Client: The target is an archaeal pyridoxamine 5'-phosphate oxidase N-terminal domain-containing protein: MVKFTPKEIKFLKANEGCRVATSADDNPHISPVTYYFEDGYFYFATDYDTKKYFNLKKNKNIAISVDIYNPGKHKGVVVQGVSTFIEKGSEFKRLYDIFYKNFAWVRAMAWKEGEAPFVKITPKKKASWGIG

The starting antibody Fv is: VH: EVQLVQSGAEVKKPGSSVKVSCKASGGYSGIRYLSWVRQAPGQGLEWMGAIAARAGSTNYAQKFQGRVTITADESTSTAYMELSSLRSEDTAVYYCARVSIISRLFSYWGQGTLVTVSS VL: NFMLTQPHSVSESPGKTVTISCTRSSGSIGGLYVQWYQQRPGSAPTTVIYENNKRASGVPDRFSGSIDSSSNSASLTISGLKTEDEADYYCQSFDASTRYTVFGGGTKLTVL

Backbone model:
Amino acid sequence: MVKFTPKEIKFLKANEGCRVATSADDNPHISPVTYYFEDGYFYFATDYDTKKYFNLKKNKNIAISVDIYNPGKHKGVVVQGVSTFIEKGSEFKRLYDIFYKNFAWVRAMAWKEGEAPFVKITPKKKASWGIG
Amino acid sequence: EVQLVQSGAEVKKPGSSVKVSCKASGGYSGIRYLSWVRQAPGQGLEWMGAIAARAGSTNYAQKFQGRVTITADESTSTAYMELSSLRSEDTAVYYCARVSIISRLFSYWGQGTLVTVSS
Amino acid sequence: NFMLTQPHSVSESPGKTVTISCTRSSGSIGGLYVQWYQQRPGSAPTTVIYENNKRASGVPDRFSGSIDSSSNSASLTISGLKTEDEADYYCQSFDASTRYTVFGGGTKLTVL
């Protein structure tokens, strides 16, 4: 299991946006998502009707970048890992409650089990810079 | 690319039922979350209800509760809308549309199916 | 439950700017995503603006969307108006409490 340093954990918990890279058939795709970091895992919600969902169905390999760009003061954490979908059951409900509590856009869209999945990212490699 | 193809126009008598189909072309994307919207001649868009195909759950506008049934068959990538106890005011073009859950955008629309209810 | 109210019609000359309003009847518009659709006679609606102010693919940048909390309304603005913009325009949002989709009544845009 990939281990994050205390400073990396603090950084990841202080941010909520990232860029997610997926691919299928040697065609990369990148898009912004809201993530939740917990116990070394990353979670985000997506729509069944998205390129990232389609790509991850074919190829579970995934990368993310969480960064703050300031000229001369760049910092970030990048992760390569594998994805799993969480579509229903007790884990879906647990994640939905977390996202509902933490993110206003989740409360506004109010979806149910079976309408959209969560993606869990299990890290395999990580790197960081500017974090100390 | 997703394309929604609906069944052909129908002429119905008052008191009967109509069942309109909506097939997602390409198959790979399936039905997902799909709504039915109707438009009477010269009128605006009227939302009827929706289905989340994987969950099999439906939500119907109050006006149509008890008269509308929306179903989906993901194995054939086809959704259905059945409207019962037809009246002349049900004369309309009926659209299916695939809906993004994250924004509730109606991202893909079928071509529409004219249903005429006349005595 | 809320309604979205649009003017029945608007008209303007080519090259000018038109704004179509979409007013929420109860509750704050500030928490909504508002979509805008264009519909020509005999055709299904097509997306012009989604998530308040994002243009759909292929939509010219003279189309823009905005939210005004003080008037509790969304607006579709079309600058540099062209005759091809003549169509019906609908706003749309979602009521999380009922899980209903809400469409505005539609606005007929005439380009004179």

Where do they meet?

Consultant: Mostly along target stretches 45–54 and 105–116, which mix acidic D47, D49 and E115 with hydrophobic W105, M109 and W111. Antibody residues carry HC or LC for heavy or light chain, numbered sequentially along each; unprefixed residues are the target's. All structures and outcomes here are computed by a model, not measured in an assay.

Client: With that Fv as the baseline, what does HC I102R do? This CDR-H3 isoleucine rests against T46, D47 and W105, and its backbone hydrogen-bonds to D47.

Consultant: The variant is less likely to bind, by the model. No reliable pose emerges, but a long, charged side chain probably suits this partly hydrophobic spot poorly.

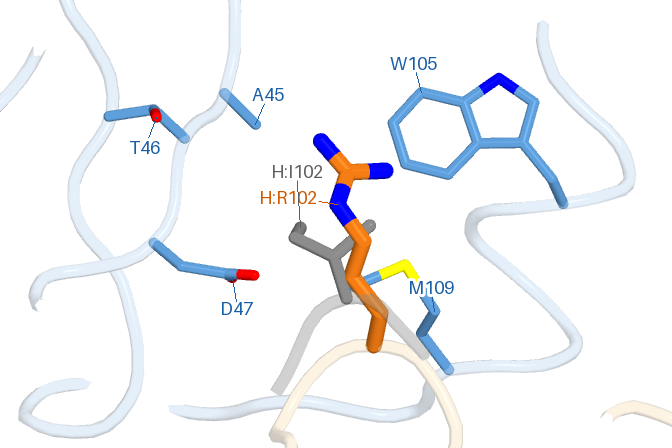
HC I102R near T46, D47 and W105, with the old side chain gray, the new one orange and target residues blue. In every panel, a dashed line is a polar contact in that particular model; the text goes by what most predictions agree on, which may be fewer bonds.

Client: And HC I102L, replacing the same isoleucine?

Consultant: The model makes binding far more likely, so this becomes the baseline. Leucine keeps those contacts and adds A45 and W111, while LC A96 now meets A108. Branching farther from the backbone seems to fit the space better.

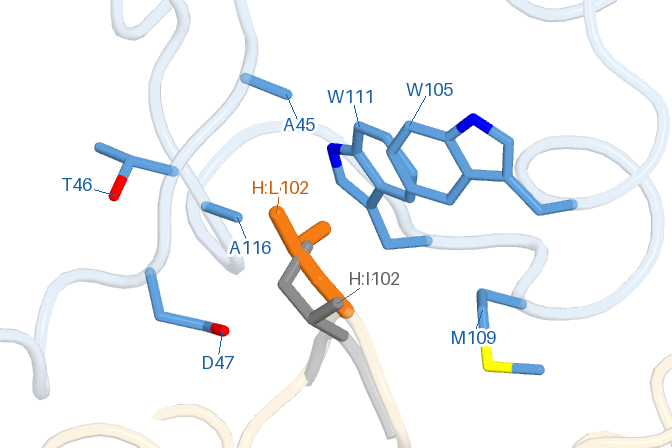
HC I102L among A45, T46, D47, W105 and W111.

Client: HC I101 lies against W111, E115 and A116, with a backbone hydrogen bond to D47. What about HC I101H?

Consultant: Far less likely to bind, by the model, so isoleucine stays. The antibody cannot be placed with confidence; perhaps the polar ring fits badly beside W111.

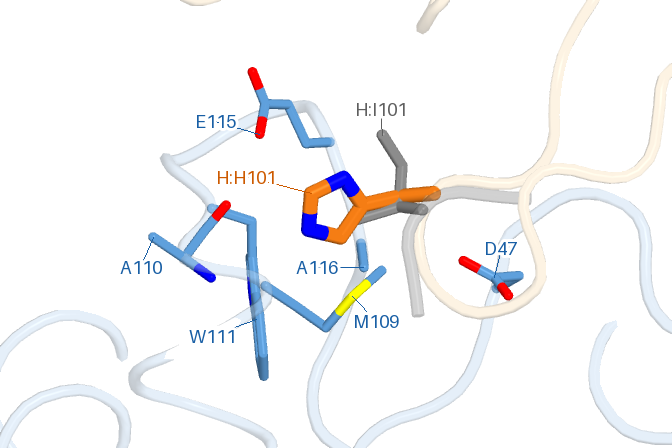
HC I101H beside D47, W111, E115 and A116.

Client: HC S57, in CDR-H2, has no consistent target contact. How does HC S57N fare?

Consultant: Predicted binding is about as likely as before, and the baseline stands. Asparagine hydrogen-bonds to the E113 backbone, but that may merely replace a bond to water.

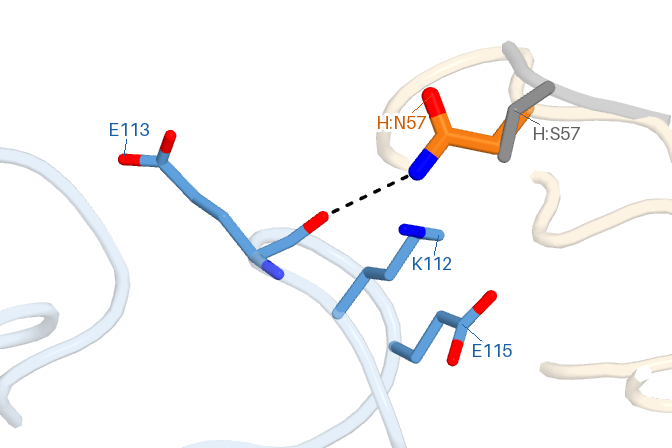
HC S57N near K112, E113 and E115.

Client: HC S103 only grazes M109. What happens with HC S103W?

Consultant: By the model, binding becomes much less likely, so serine remains. Tryptophan settles against M109, HC R104 bonds to the A110 backbone and LC Y33 reaches A108. However, HC I101 loses W111 and LC A96 loses A108, suggesting that the bulky ring displaces its neighbors.

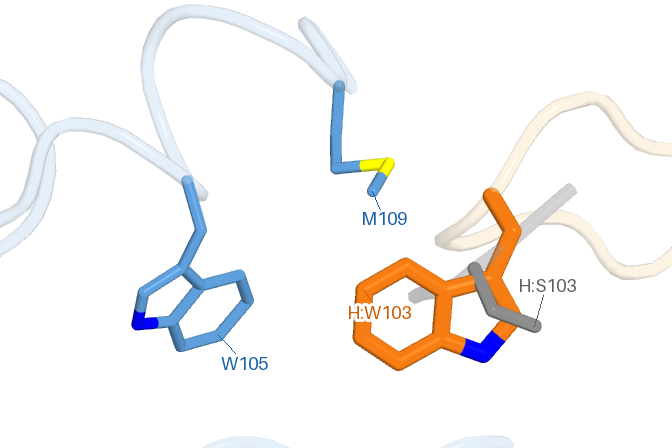
HC S103W alongside W105 and M109.

Client: In CDR-L3, LC R99 forms a salt bridge with E115, hydrogen-bonds to the A110 backbone and touches the like-charged K112. What about LC R99N?

Consultant: That variant is far less likely to bind, by the model, and is dropped. Its pose is uncertain, but short, neutral asparagine cannot keep the salt bridge, which probably outweighs any relief from repulsion by K112.

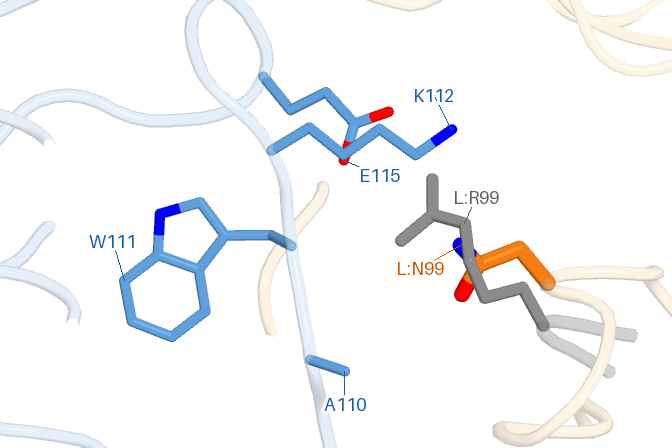
LC R99N with A110, K112 and E115.

Client: What does HC I101V do, where isoleucine contacts D47, W111, E115 and A116?

Consultant: It is more likely to bind, by the model, and joins HC L102 in the baseline. Valine keeps the same contacts, so they don't explain the gain. A smaller hydrophobic side chain may simply sit with less strain.

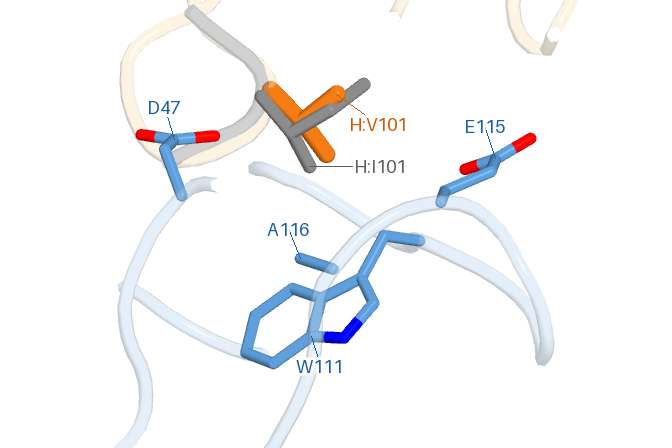
HC I101V amid D47, W111, E115 and A116.

Client: HC R104 leans on M109, hydrogen-bonds to its backbone and pairs with the charge of E115. How does HC R104I compare?

Consultant: The model finds it much less likely to bind, so arginine is kept. There is no dependable pose to inspect, but isoleucine's side chain can make neither polar interaction, a plausible cause.

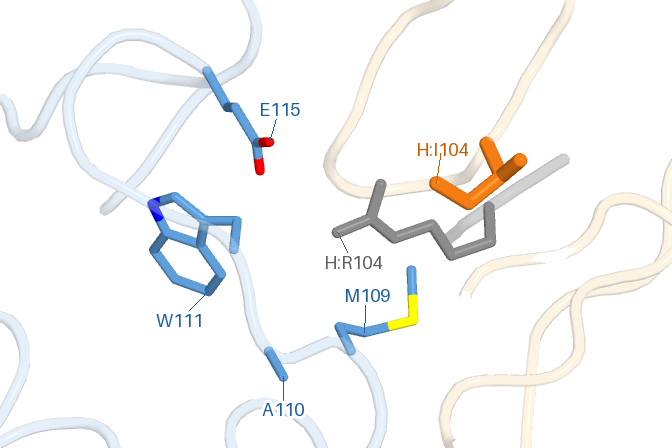
HC R104I next to M109 and E115.

Client: And HC A52N? That CDR-H2 alanine just brushes G114 and E115.

Consultant: Binding is far less likely in the model, and alanine stays. Asparagine presses on E115, and contacts shift elsewhere. HC Y28 loses K51 but bonds to the F54 backbone, HC R54 reaches G114, and HC L102 trades its packing against D47 and W105 for A116. The extra bulk may push CDR-H3 out of position.

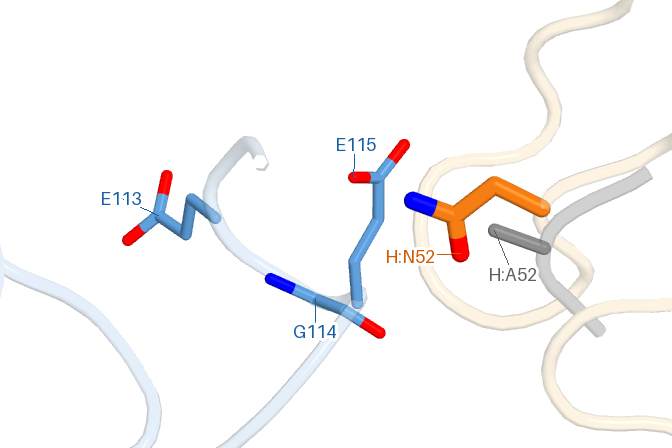
HC A52N facing E113, G114 and E115.

Client: What if HC R104H replaces the arginine that holds M109 and E115?

Consultant: The prediction is a variant far less likely to bind, leaving the baseline unchanged. Histidine preserves the packing and hydrogen bond with M109 but loses the salt bridge. Together with the isoleucine result, that points to a need for a positive charge reaching E115.

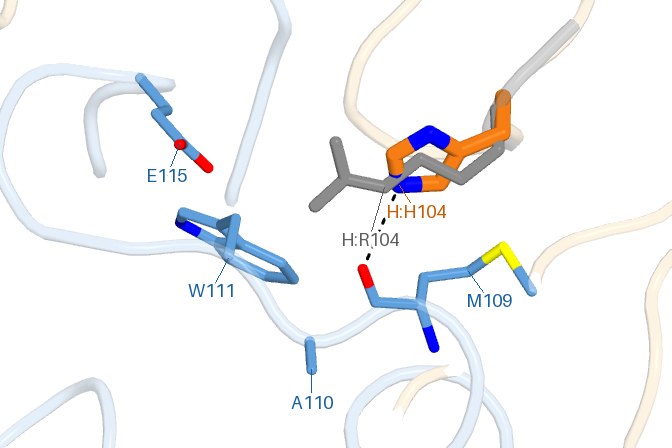
HC R104H near M109 and E115.

Client: In the baseline, HC S100 makes only glancing contact with D47 and D49. What about HC S100L?

Consultant: This mutation makes binding more likely, by the model, and enters the baseline. Leucine packs against both aspartates. Even charged residues offer surface to rest on, and a larger side chain presumably covers it better.

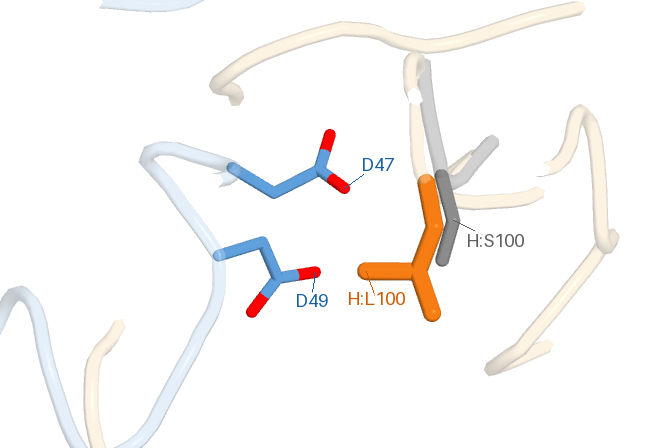
HC S100L beside D47 and D49.

Client: HC V101 sits against W111, E115 and A116, its backbone bonded to D47. How does HC V101Y do?

Consultant: By the model it is much less likely to bind, so valine remains. No trustworthy pose results. As with histidine, a ring is probably too large here.

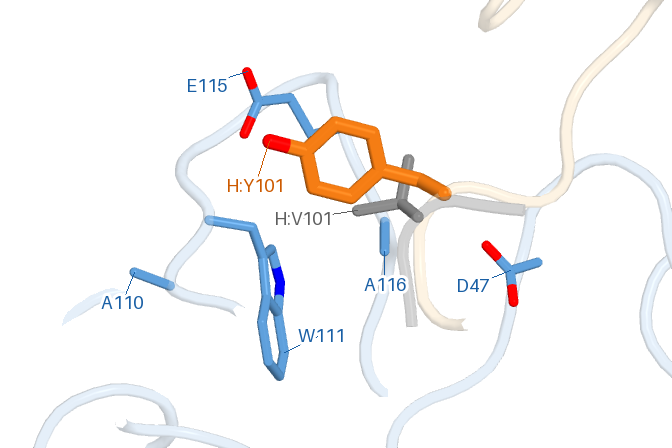
HC V101Y with D47, W111, E115 and A116.

Client: And HC V101N, starting from those same valine contacts?

Consultant: The model rates binding far less likely, and the mutation is left out. Asparagine keeps the D47 bond, touches E115 and hydrogen-bonds to its backbone, but loses W111 and A116. HC R104 gains a bond to the A110 backbone, while HC R32 slips off D49 and HC R54 off Y48. Small size alone seems insufficient without hydrophobic character.

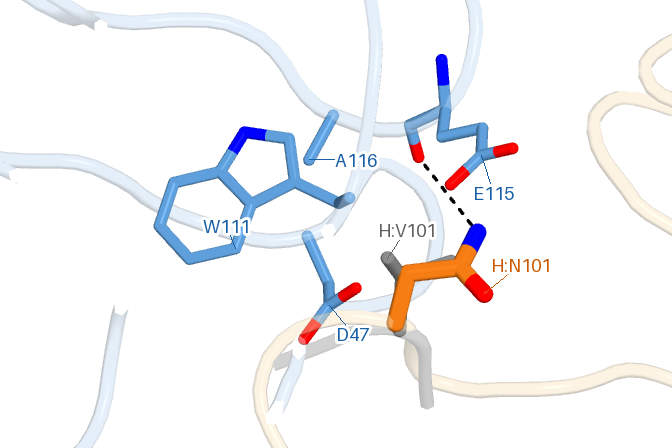
HC V101N among D47, W111, E115 and A116.

Client: HC L100 rests on D47 and D49. What does HC L100Y change?

Consultant: It is about equally likely to bind, by the model, so leucine stays. Tyrosine covers the same aspartates, and LC Y33 picks up W105. This position apparently accepts different large side chains.

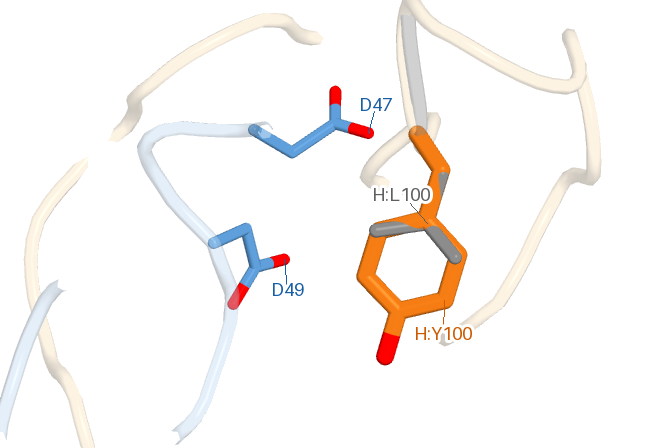
HC L100Y alongside D47 and D49.

Client: Which design comes out best overall?

Consultant: The one carrying HC S100L, HC I101V and HC I102L. It has a confidently predicted interface and, by the model, is far more likely to bind than the starting Fv. Its sequence is: VH: EVQLVQSGAEVKKPGSSVKVSCKASGGYSGIRYLSWVRQAPGQGLEWMGAIAARAGSTNYAQKFQGRVTITADESTSTAYMELSSLRSEDTAVYYCARVLVLSRLFSYWGQGTLVTVSS VL: NFMLTQPHSVSESPGKTVTISCTRSSGSIGGLYVQWYQQRPGSAPTTVIYENNKRASGVPDRFSGSIDSSSNSASLTISGLKTEDEADYYCQSFDASTRYTVFGGGTKLTVL

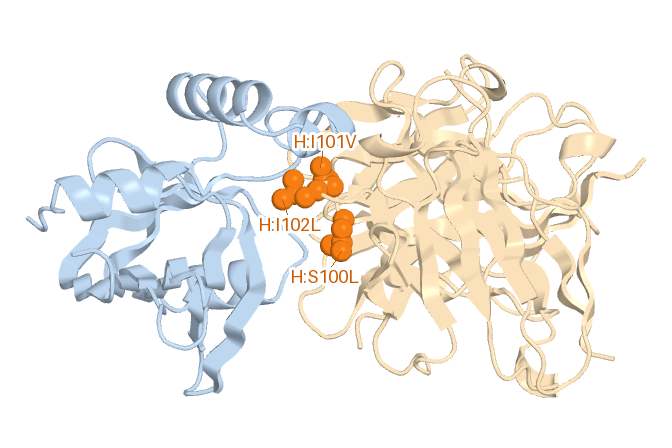
The whole final complex, target pale blue and antibody pale orange, with side chains that differ from the start as orange spheres.

Client: So what does this target want from a binder?

Consultant: The predictions favor a closely fitted CDR-H3 whose backbone hydrogen-bonds to D47. That means leucine or tyrosine at HC 100 over D47 and D49, small hydrophobic valine at HC 101 against W111 and A116, and leucine at HC 102 reaching A45, W105 and W111.

Around that core, they favor arginines at HC 104 and LC 99, both paired with E115. HC R98 and HC R54 also form modelled salt bridges, with D49 and E87 respectively, though no variant tests them.

They disfavor removing either arginine near E115, enlarging HC A52 or HC S103, putting arginine at HC 102, or placing a ring or polar side chain at HC 101.